A tyrosine on one of the target's strands lay at the heart of this site, with a hydrophobic patch and several charged residues around it. The target was a parallel beta helix pectate lyase-like protein from Collimonas sp. PA-H2, possibly a single domain of it, and the binder was a 112-residue nanobody. All structures and changes in binding came from computation, not experiment.

Target sequence: MTIHAGWRGVVMGGGGNVLRDSTIDVDGHTAVYMYGPGSIIENNTIIIHRNGDAKPFDAAIKLRDAHGAVVRNNRIIYKGGWLGKAPAAVNLLDSTDVLIEGNTVENFDKLVRINGDSKYAEKDNSLK

Starting nanobody: EVQLVESGGGLVQAGGSLRLSCVASGITSDIDVYAWYRQPPGNERDWVATIEDKHAEYADSVKGRFTVSRDNAKNTLYLQMNSLEPEDTATYYCWDFFQDIWGQGTLVTVSS

A model of the two together, with the target as the first chain:
Amino acid sequence: MTIHAGWRGVVMGGGGNVLRDSTIDVDGHTAVYMYGPGSIIENNTIIIHRNGDAKPFDAAIKLRDAHGAVVRNNRIIYKGGWLGKAPAAVNLLDSTDVLIEGNTVENFDKLVRINGDSKYAEKDNSLK
Amino acid sequence: EVQLVESGGGLVQAGGSLRLSCVASGITSDIDVYAWYRQPPGNERDWVATIEDKHAEYADSVKGRFTVSRDNAKNTLYLQMNSLEPEDTATYYCWDFFQDIWGQGTLVTVSS
């Protein structure tokens, strides 16, 4: 599946959501927002085009109350201009037991930013 | 359908306090991300604060002086502004992240 969107791409709630094998290409600083436990985001290409300064709450993938979530084998690309700050690739809010593995992350300021009571494990991710 | 209306702006002396309100009317979401922005005269909109669920974040220029909060029963977002400085003079806007909707703004003027 391929999604081209303005401000943001995919918003899903209720838990147990799966986004896989998709291309999400947005003009904003957030492509995926998921809330609820057990979400899986895998094997996607996620592209952020937004120019301008990212804010602390921005991220290509935002997870909230996403206990047990898995973010795996994604290619996450920031294509914003030289004049702004890039967001984090993944932002976690009140999310525990999260696994972030095997992602290729290009031109983001950092791989993961955590907020609230969040805990994650990371393995085999590439930044830049 | 959904509208955001700011209120509570006005003229205040430096060192004073104001509380801004942003009321959401129409069909609203149970899980919302809201922000306050401000536009100083002759300048671009600047980010002030964001509240995501119960987590608040602030621009460095307002940390310790401003507090964002939410009352879900009233569908109202608040910005408590303390220790106001002339540099805080701006039109203040609330913003709904999910719907990408802005209010019309409320003017705050801080005189020395």

Numbering runs sequentially along each chain rather than following an antibody scheme. The central tyrosine, target Y33, was initially contacted by binder V33 in CDR1, E52 in CDR2, and F97 and F98 in CDR3. Binder framework residue W47 rested on the target's K55–F57 loop. Each trial made replacements in the working design, the best found up to that point.

## Trial 1

D to N at position 32 and F to M at position 97 underperformed in silico. The variant could not be placed reliably on the target. Binder D32 had only grazed target R64, whereas F97 had lain against target W7, R8, T30 and Y33, so losing the ring was the likelier cause.

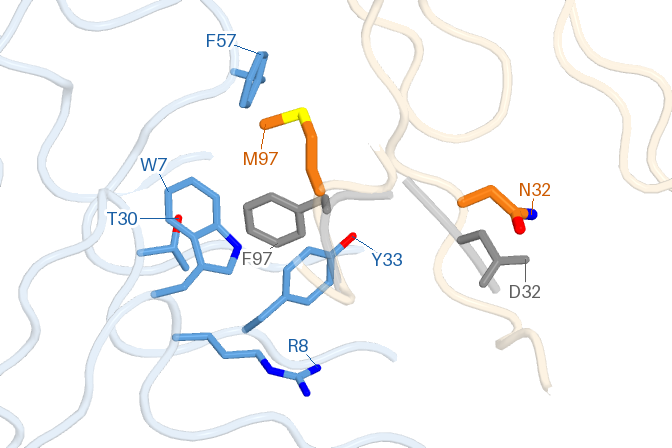
Binder F97M and D32N near target W7, R8, T30, Y33 and F57, with old side chains gray, new ones orange and target residues blue. Here and below, any dashes link polar atoms that lie close in one sampled model; the description keeps to bonds found in a majority of the models.

## Trial 2

D to L at position 32 and F to W at position 97 were predicted to be advantageous, and both entered the working design. Binder L32 remained marginal, but W97 kept the phenylalanine's partners and also reached target V11 and F57. The larger ring probably filled this aromatic-rich patch better, although its effect was not isolated.

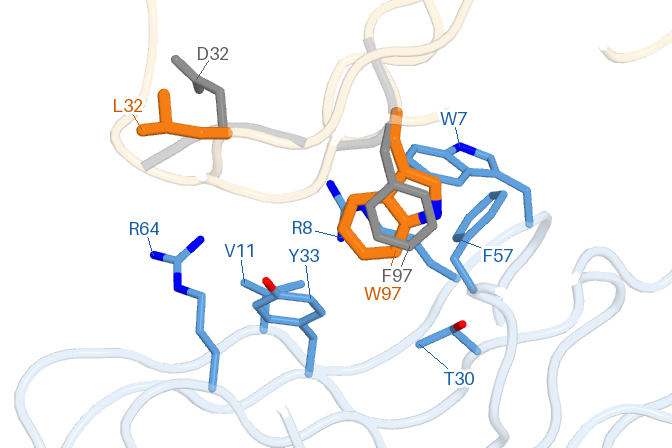
Binder F97W and D32L with target W7, R8, V11, T30, Y33, F57 and R64.

## Trial 3

With E to D at position 52 and H to Q at position 55, predicted affinity decreased sharply. Binder D52 retained the hydrogen bond to target Y33 and the salt bridge to target K62, but no longer packed against the tyrosine. Binder Q55 stayed beside target L93 and N115 and added a hydrogen bond to the G116 backbone. Polar bonds apparently could not compensate for a shorter acid, a missing ring, or both.

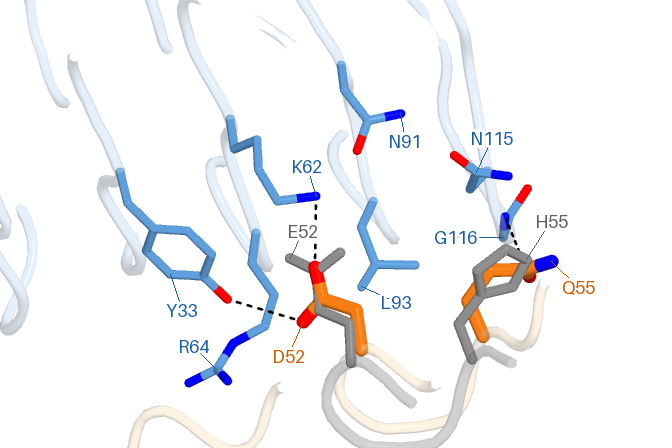
Binder E52D and H55Q among target Y33, K62, L93, N115 and G116.

## Trial 4

I to M at position 31 and F to V at position 98 were predicted to be tolerated, and the working design stood. Binder M31 let go of target V11 and Y35, while V98 lost the backbone hydrogen bond to target R8 and most of its packing. Those contacts seemed dispensable, or were offset as binder L32 met target Y35.

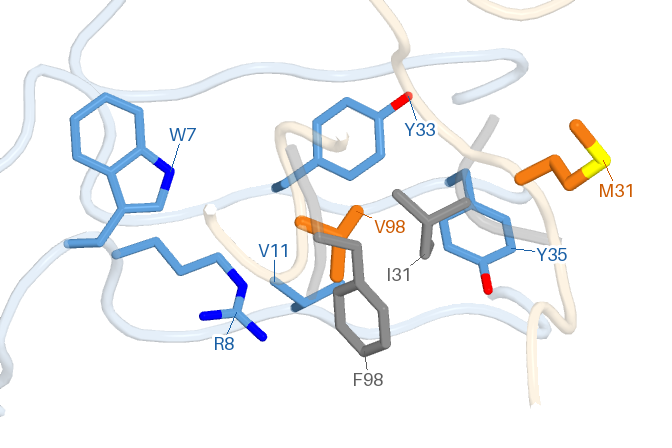
Binder F98V and I31M beside target W7, R8, V11, Y33 and Y35.

## Trial 5

D to H at position 30 and E to I at position 52 scored far below the working design. No dependable complex emerged. Binder D30 had hydrogen-bonded to target Y35, and E52 had engaged both target Y33 and K62. Isoleucine can form neither of the glutamate's polar bonds, a plausible explanation, though position 30 may have contributed.

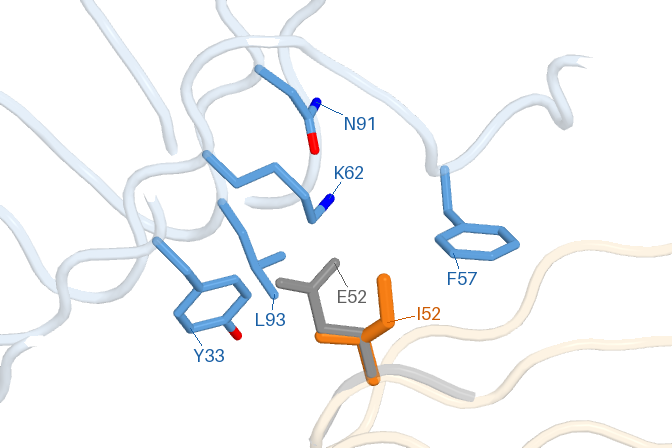
Binder E52I, laid onto the earlier design's pose, near target Y33, K62 and L93.

## Trial 6

F to Y at position 98 and D to F at position 100 left predicted affinity essentially unchanged, and neither was kept. Binder Y98 reproduced the contacts with target R8 and V11, its hydroxyl finding no partner. Binder F100 lay against target W7 as the aspartate had, with no evident benefit from pairing two rings.

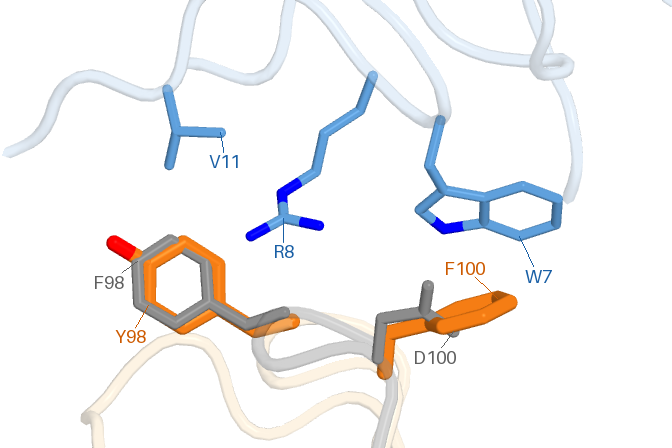
Binder F98Y and D100F with target W7, R8 and V11.

## Trial 7

E to I at position 57 and W to V at position 97 were predicted to be severely damaging. The binding mode became uncertain. Isoleucine could not preserve binder E57's salt bridge to target R113, and valine was presumably too small to span the patch from target W7 to F57. The two effects could not be separated here.

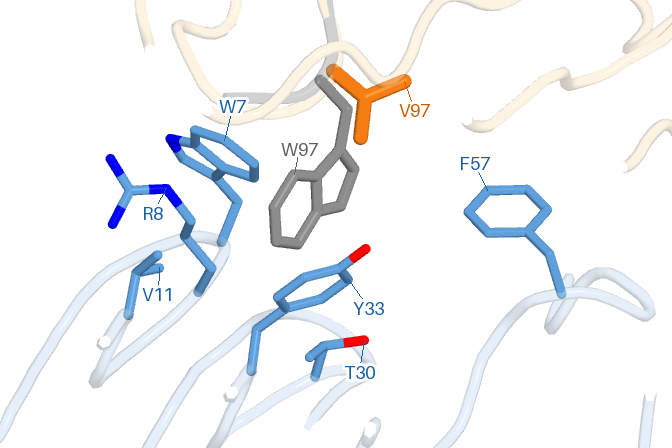
Binder W97V, laid onto the earlier design's pose, amid target W7, R8, V11, T30, Y33 and F57.

## Trial 8

L to M at position 32 and E to S at position 52 gave what was expected to be a much weaker binder. Again, no reliable pose was found. Since binder L32 scarcely reached the target, suspicion fell on S52, which was short and uncharged where the glutamate had linked target Y33, K62 and L93.

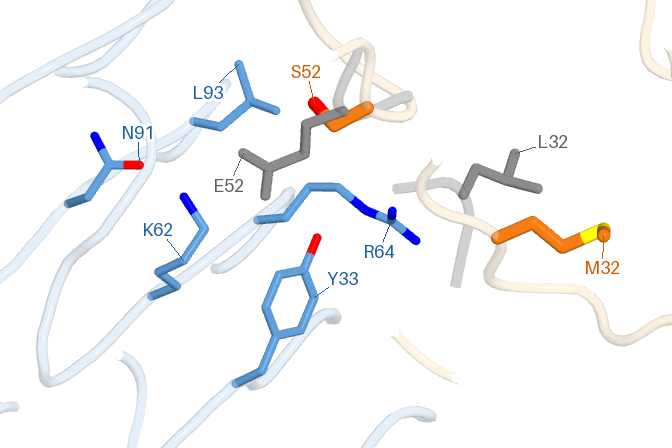
Binder E52S and L32M, laid onto the earlier design's pose, with target Y33, K62, R64 and L93.

## Trial 9

E to L at position 57 and D to T at position 100 scored level with the working design and were not adopted. Binder L57 traded the salt bridge to target R113 for packing against F57, while staying on P56. Binder T100 still met target W7. The bridge thus appeared replaceable, pointing to the lost tryptophan as the main problem in trial 7.

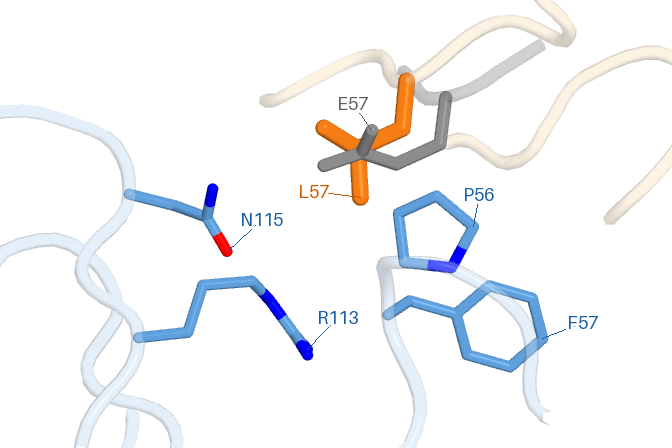
Binder E57L beside target P56, F57, R113 and N115.

## Trial 10

D to P at position 30 and E to D at position 57 made no appreciable difference in silico, so the working design was retained. Binder D57 still reached target P56 and R113, whose long, flexible side chain may accommodate either acid. Binder P30 gave up hydrogen bonds to target Y35 and R64 at no apparent cost, further implicating position 52 in trial 5.

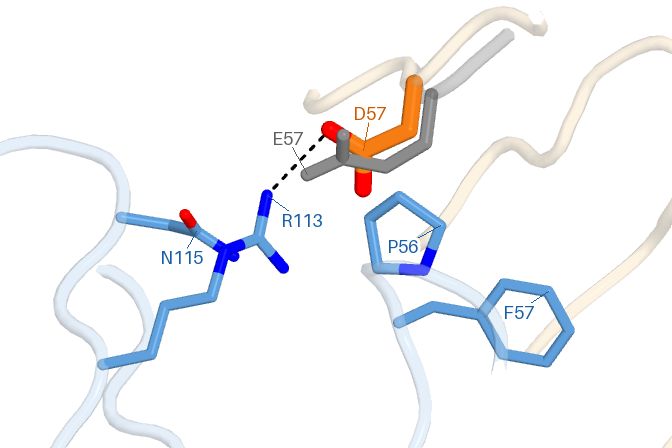
Binder E57D beside target P56, F57, R113 and N115.

## Trial 11

Predicted affinity decreased with H to Y at position 55 and W to S at position 97. Binder Y55 broadened its contacts to target F57, D94 and G116, hydrogen-bonding to D94 while leaving N115. Binder S97, however, made only a backbone hydrogen bond to target W7. The loss of the tryptophan's extensive packing probably outweighed any gain in CDR2.

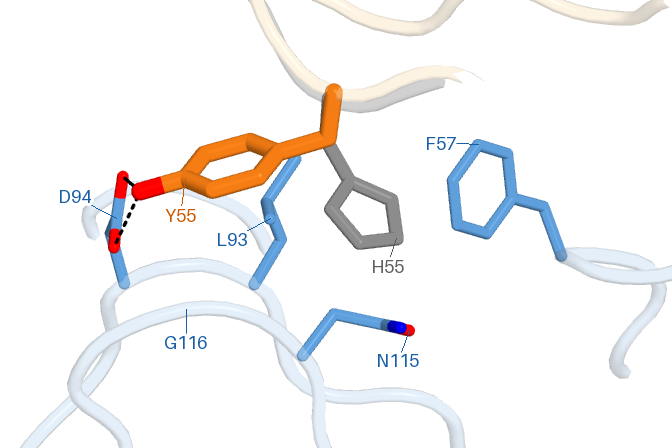
Binder H55Y with target F57, L93, D94, N115 and G116.

## Trial 12

I to V at position 31 and Q to H at position 99 were predicted to be neutral and were set aside. Binder V31 exchanged target V11 for Y33 while keeping Y35, and H99 lost the glutamine's faint contact with target W7. Neither position appeared to demand an exact fit.

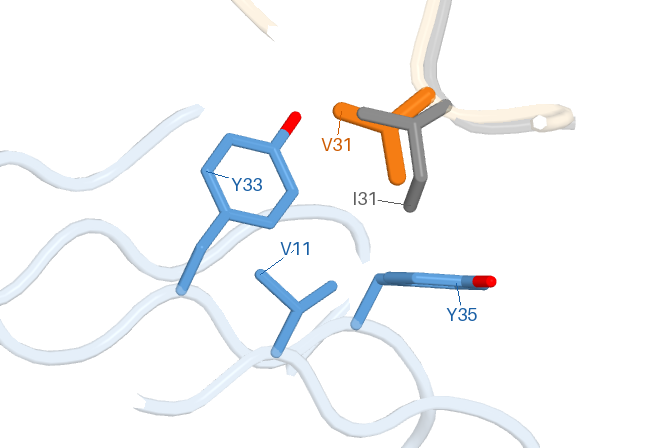
Binder I31V near target V11, Y33 and Y35.

## Trial 13

D to P at position 30 and F to L at position 98 outperformed the working design in silico, and both were carried forward. Binder P30 had no lasting target contact, and L98 kept only its packing against target R8. Binder L32 moved onto target Y33 and Y35 as I31 and V33 withdrew. These contacts did not readily explain the gain, and the proline had brought none alongside a different replacement in trial 10.

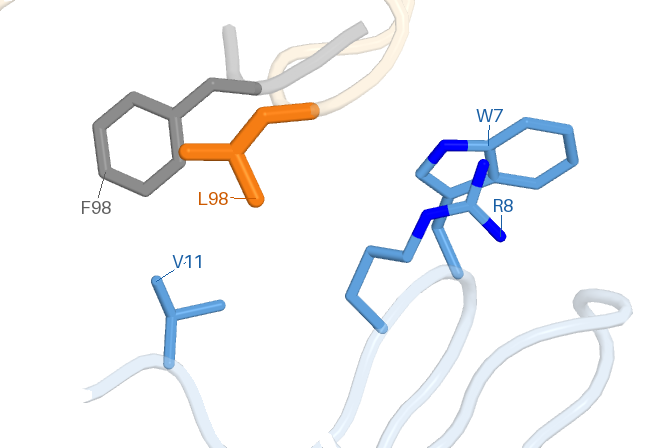
Binder F98L with target W7, R8 and V11.

## Trial 14

With V to I at position 33 and T to F at position 50, predicted affinity increased, and the pair joined the working design. Binder I33 rested against target Y33, which the valine by then only skimmed, and F50 offered target F57 a ring in place of a small polar group. Binder I31 also took over from L32 at target Y33 and Y35. Fuller hydrophobic packing was the likely benefit, from either replacement or both.

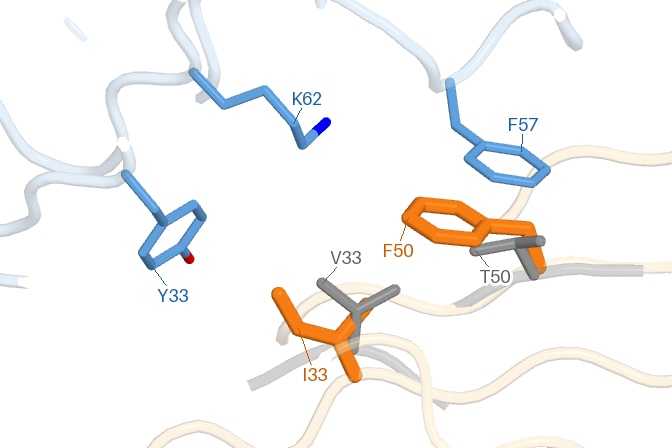
Binder T50F and V33I with target Y33, F57 and K62.

## Trial 15

P to Q at position 30 and D to G at position 53 scored below the working design. Binder Q30 found no stable partner. Binder G53 removed an acid from the vicinity of target D65 and D94, but also lost most of the contact with R64. That loss, or greater loop flexibility, may have outweighed the relief of repulsion; binder I31 and I33 also left the target tyrosines.

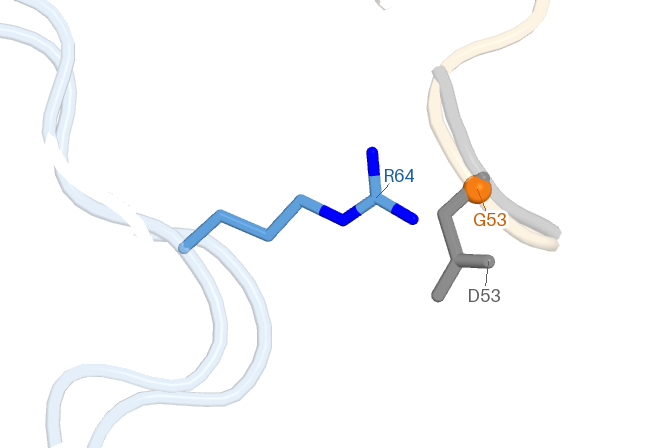
Binder D53G beside target R64.

## Trial 16

H to E at position 55 and W to M at position 95 underperformed markedly in silico. Binder E55 still touched target L93 and N115, though it brought negative charge to an already acidic region. Binder M95 lost the tryptophan's hold on target W7 and F57, and neighboring W97 lost its backbone hydrogen bond to target W7. Either missing ring could have mattered.

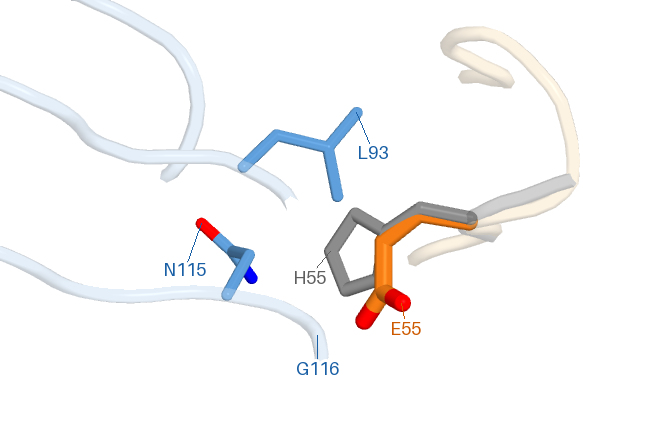
Binder H55E near target L93, N115 and G116.

## Trial 17

H to M at position 55 and E to Y at position 57 were expected to weaken binding greatly. Binder M55 kept target L93 but not N115. Binder Y57 abandoned the salt bridge to target R113, instead lying against P56, F57 and N115 and hydrogen-bonding to the last. As leucine had been tolerated at position 57, the tyrosine's bulk or the absent ring at 55 seemed more likely causes than the lost charge.

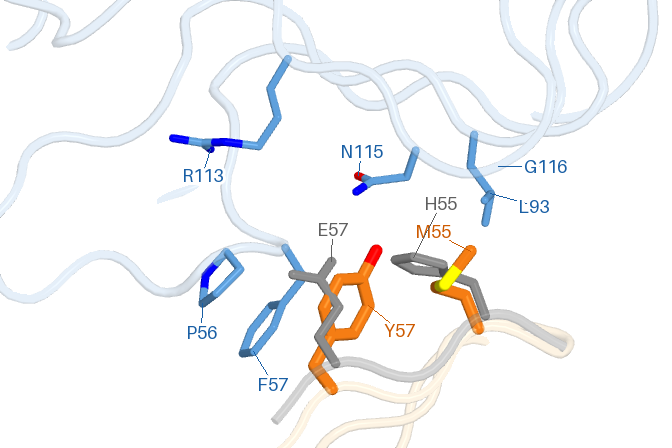
Binder E57Y and H55M with target P56, F57, L93, R113 and N115.

## Trial 18

E to S at position 57 and W to Y at position 95 produced a large decrease in predicted affinity. Binder S57 lost the bridge to target R113 without supplying leucine's compensating packing. Binder Y95 hydrogen-bonded to target W7 but no longer packed against it or F57. Together with trial 16, this suggested a need for tryptophan's broad face, though neither trial isolated it.

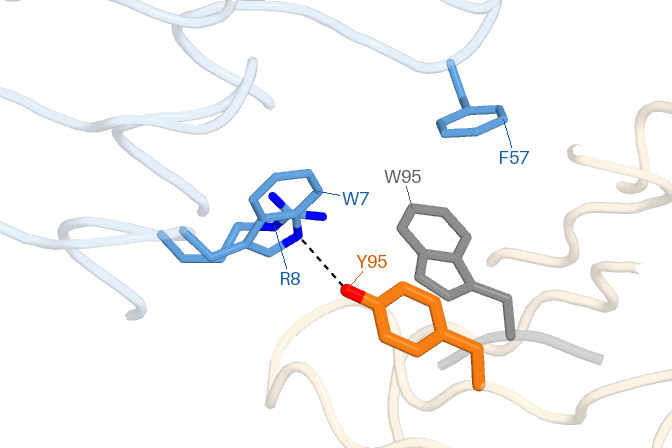
Binder W95Y with target W7, R8 and F57.

## Trial 19

H to F at position 55 and D to N at position 100 were predicted to be tolerated, without displacing the working design. Binder F55 preserved the contacts with target L93 and N115, and N100 stayed on target W7. A flat ring at position 55 therefore seemed sufficient, even without histidine's nitrogens.

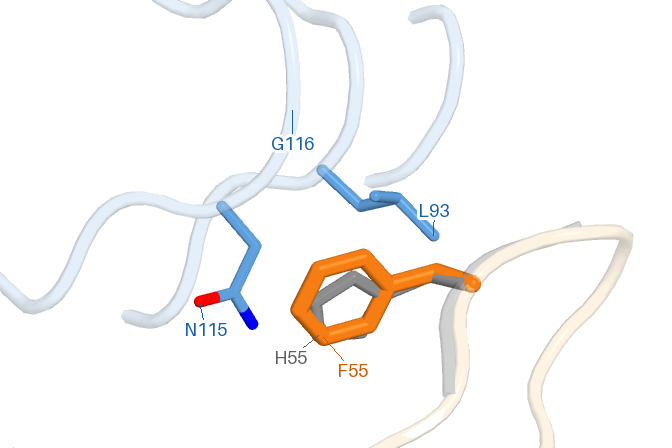
Binder H55F near target L93, N115 and G116.

## Final design

The best design came from trial 14 and combined P30, L32, I33, F50, W97 and L98. It was expected to be a far stronger binder than the starting nanobody, and its interface was modelled with confidence.

Final sequence: EVQLVESGGGLVQAGGSLRLSCVASGITSPILIYAWYRQPPGNERDWVAFIEDKHAEYADSVKGRFTVSRDNAKNTLYLQMNSLEPEDTATYYCWDWLQDIWGQGTLVTVSS

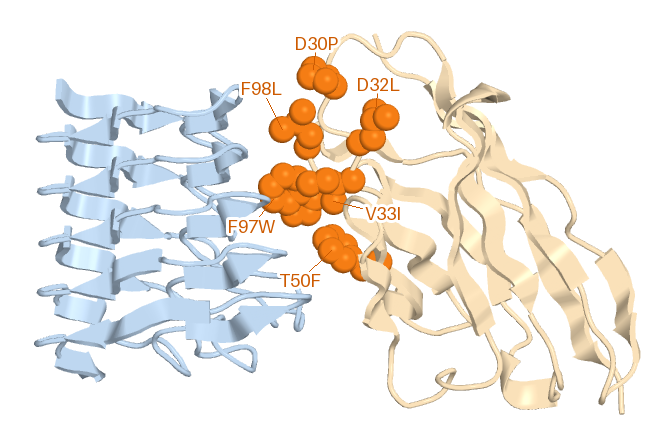
The final complex, with the target pale blue, the binder pale orange and side chains differing from the start as orange spheres.

The predictions favored a broad aromatic surface over the target's W7, Y33 and F57, supplied by binder W95 and W97 and supported by F50 and I33. Binder W47 also lay against the target's K55–F57 loop but was never varied. Glutamate was favored at binder position 52, where it reached target K62 while packing against and hydrogen-bonding to Y33. Binder position 55 suited histidine or phenylalanine against target L93 and N115, and position 57 accepted either an acid facing target R113 or a leucine against P56 and F57. Binder positions 31 and 98 to 100 were comparatively permissive.

The predictions disfavored smaller residues at binder positions 95 and 97, shorter or nonpolar ones at 52, non-aromatic ones at 55 and glycine at 53. Because replacements came in pairs, these preferences remained inferences, but new hydrogen bonds repeatedly failed to make up for lost packing.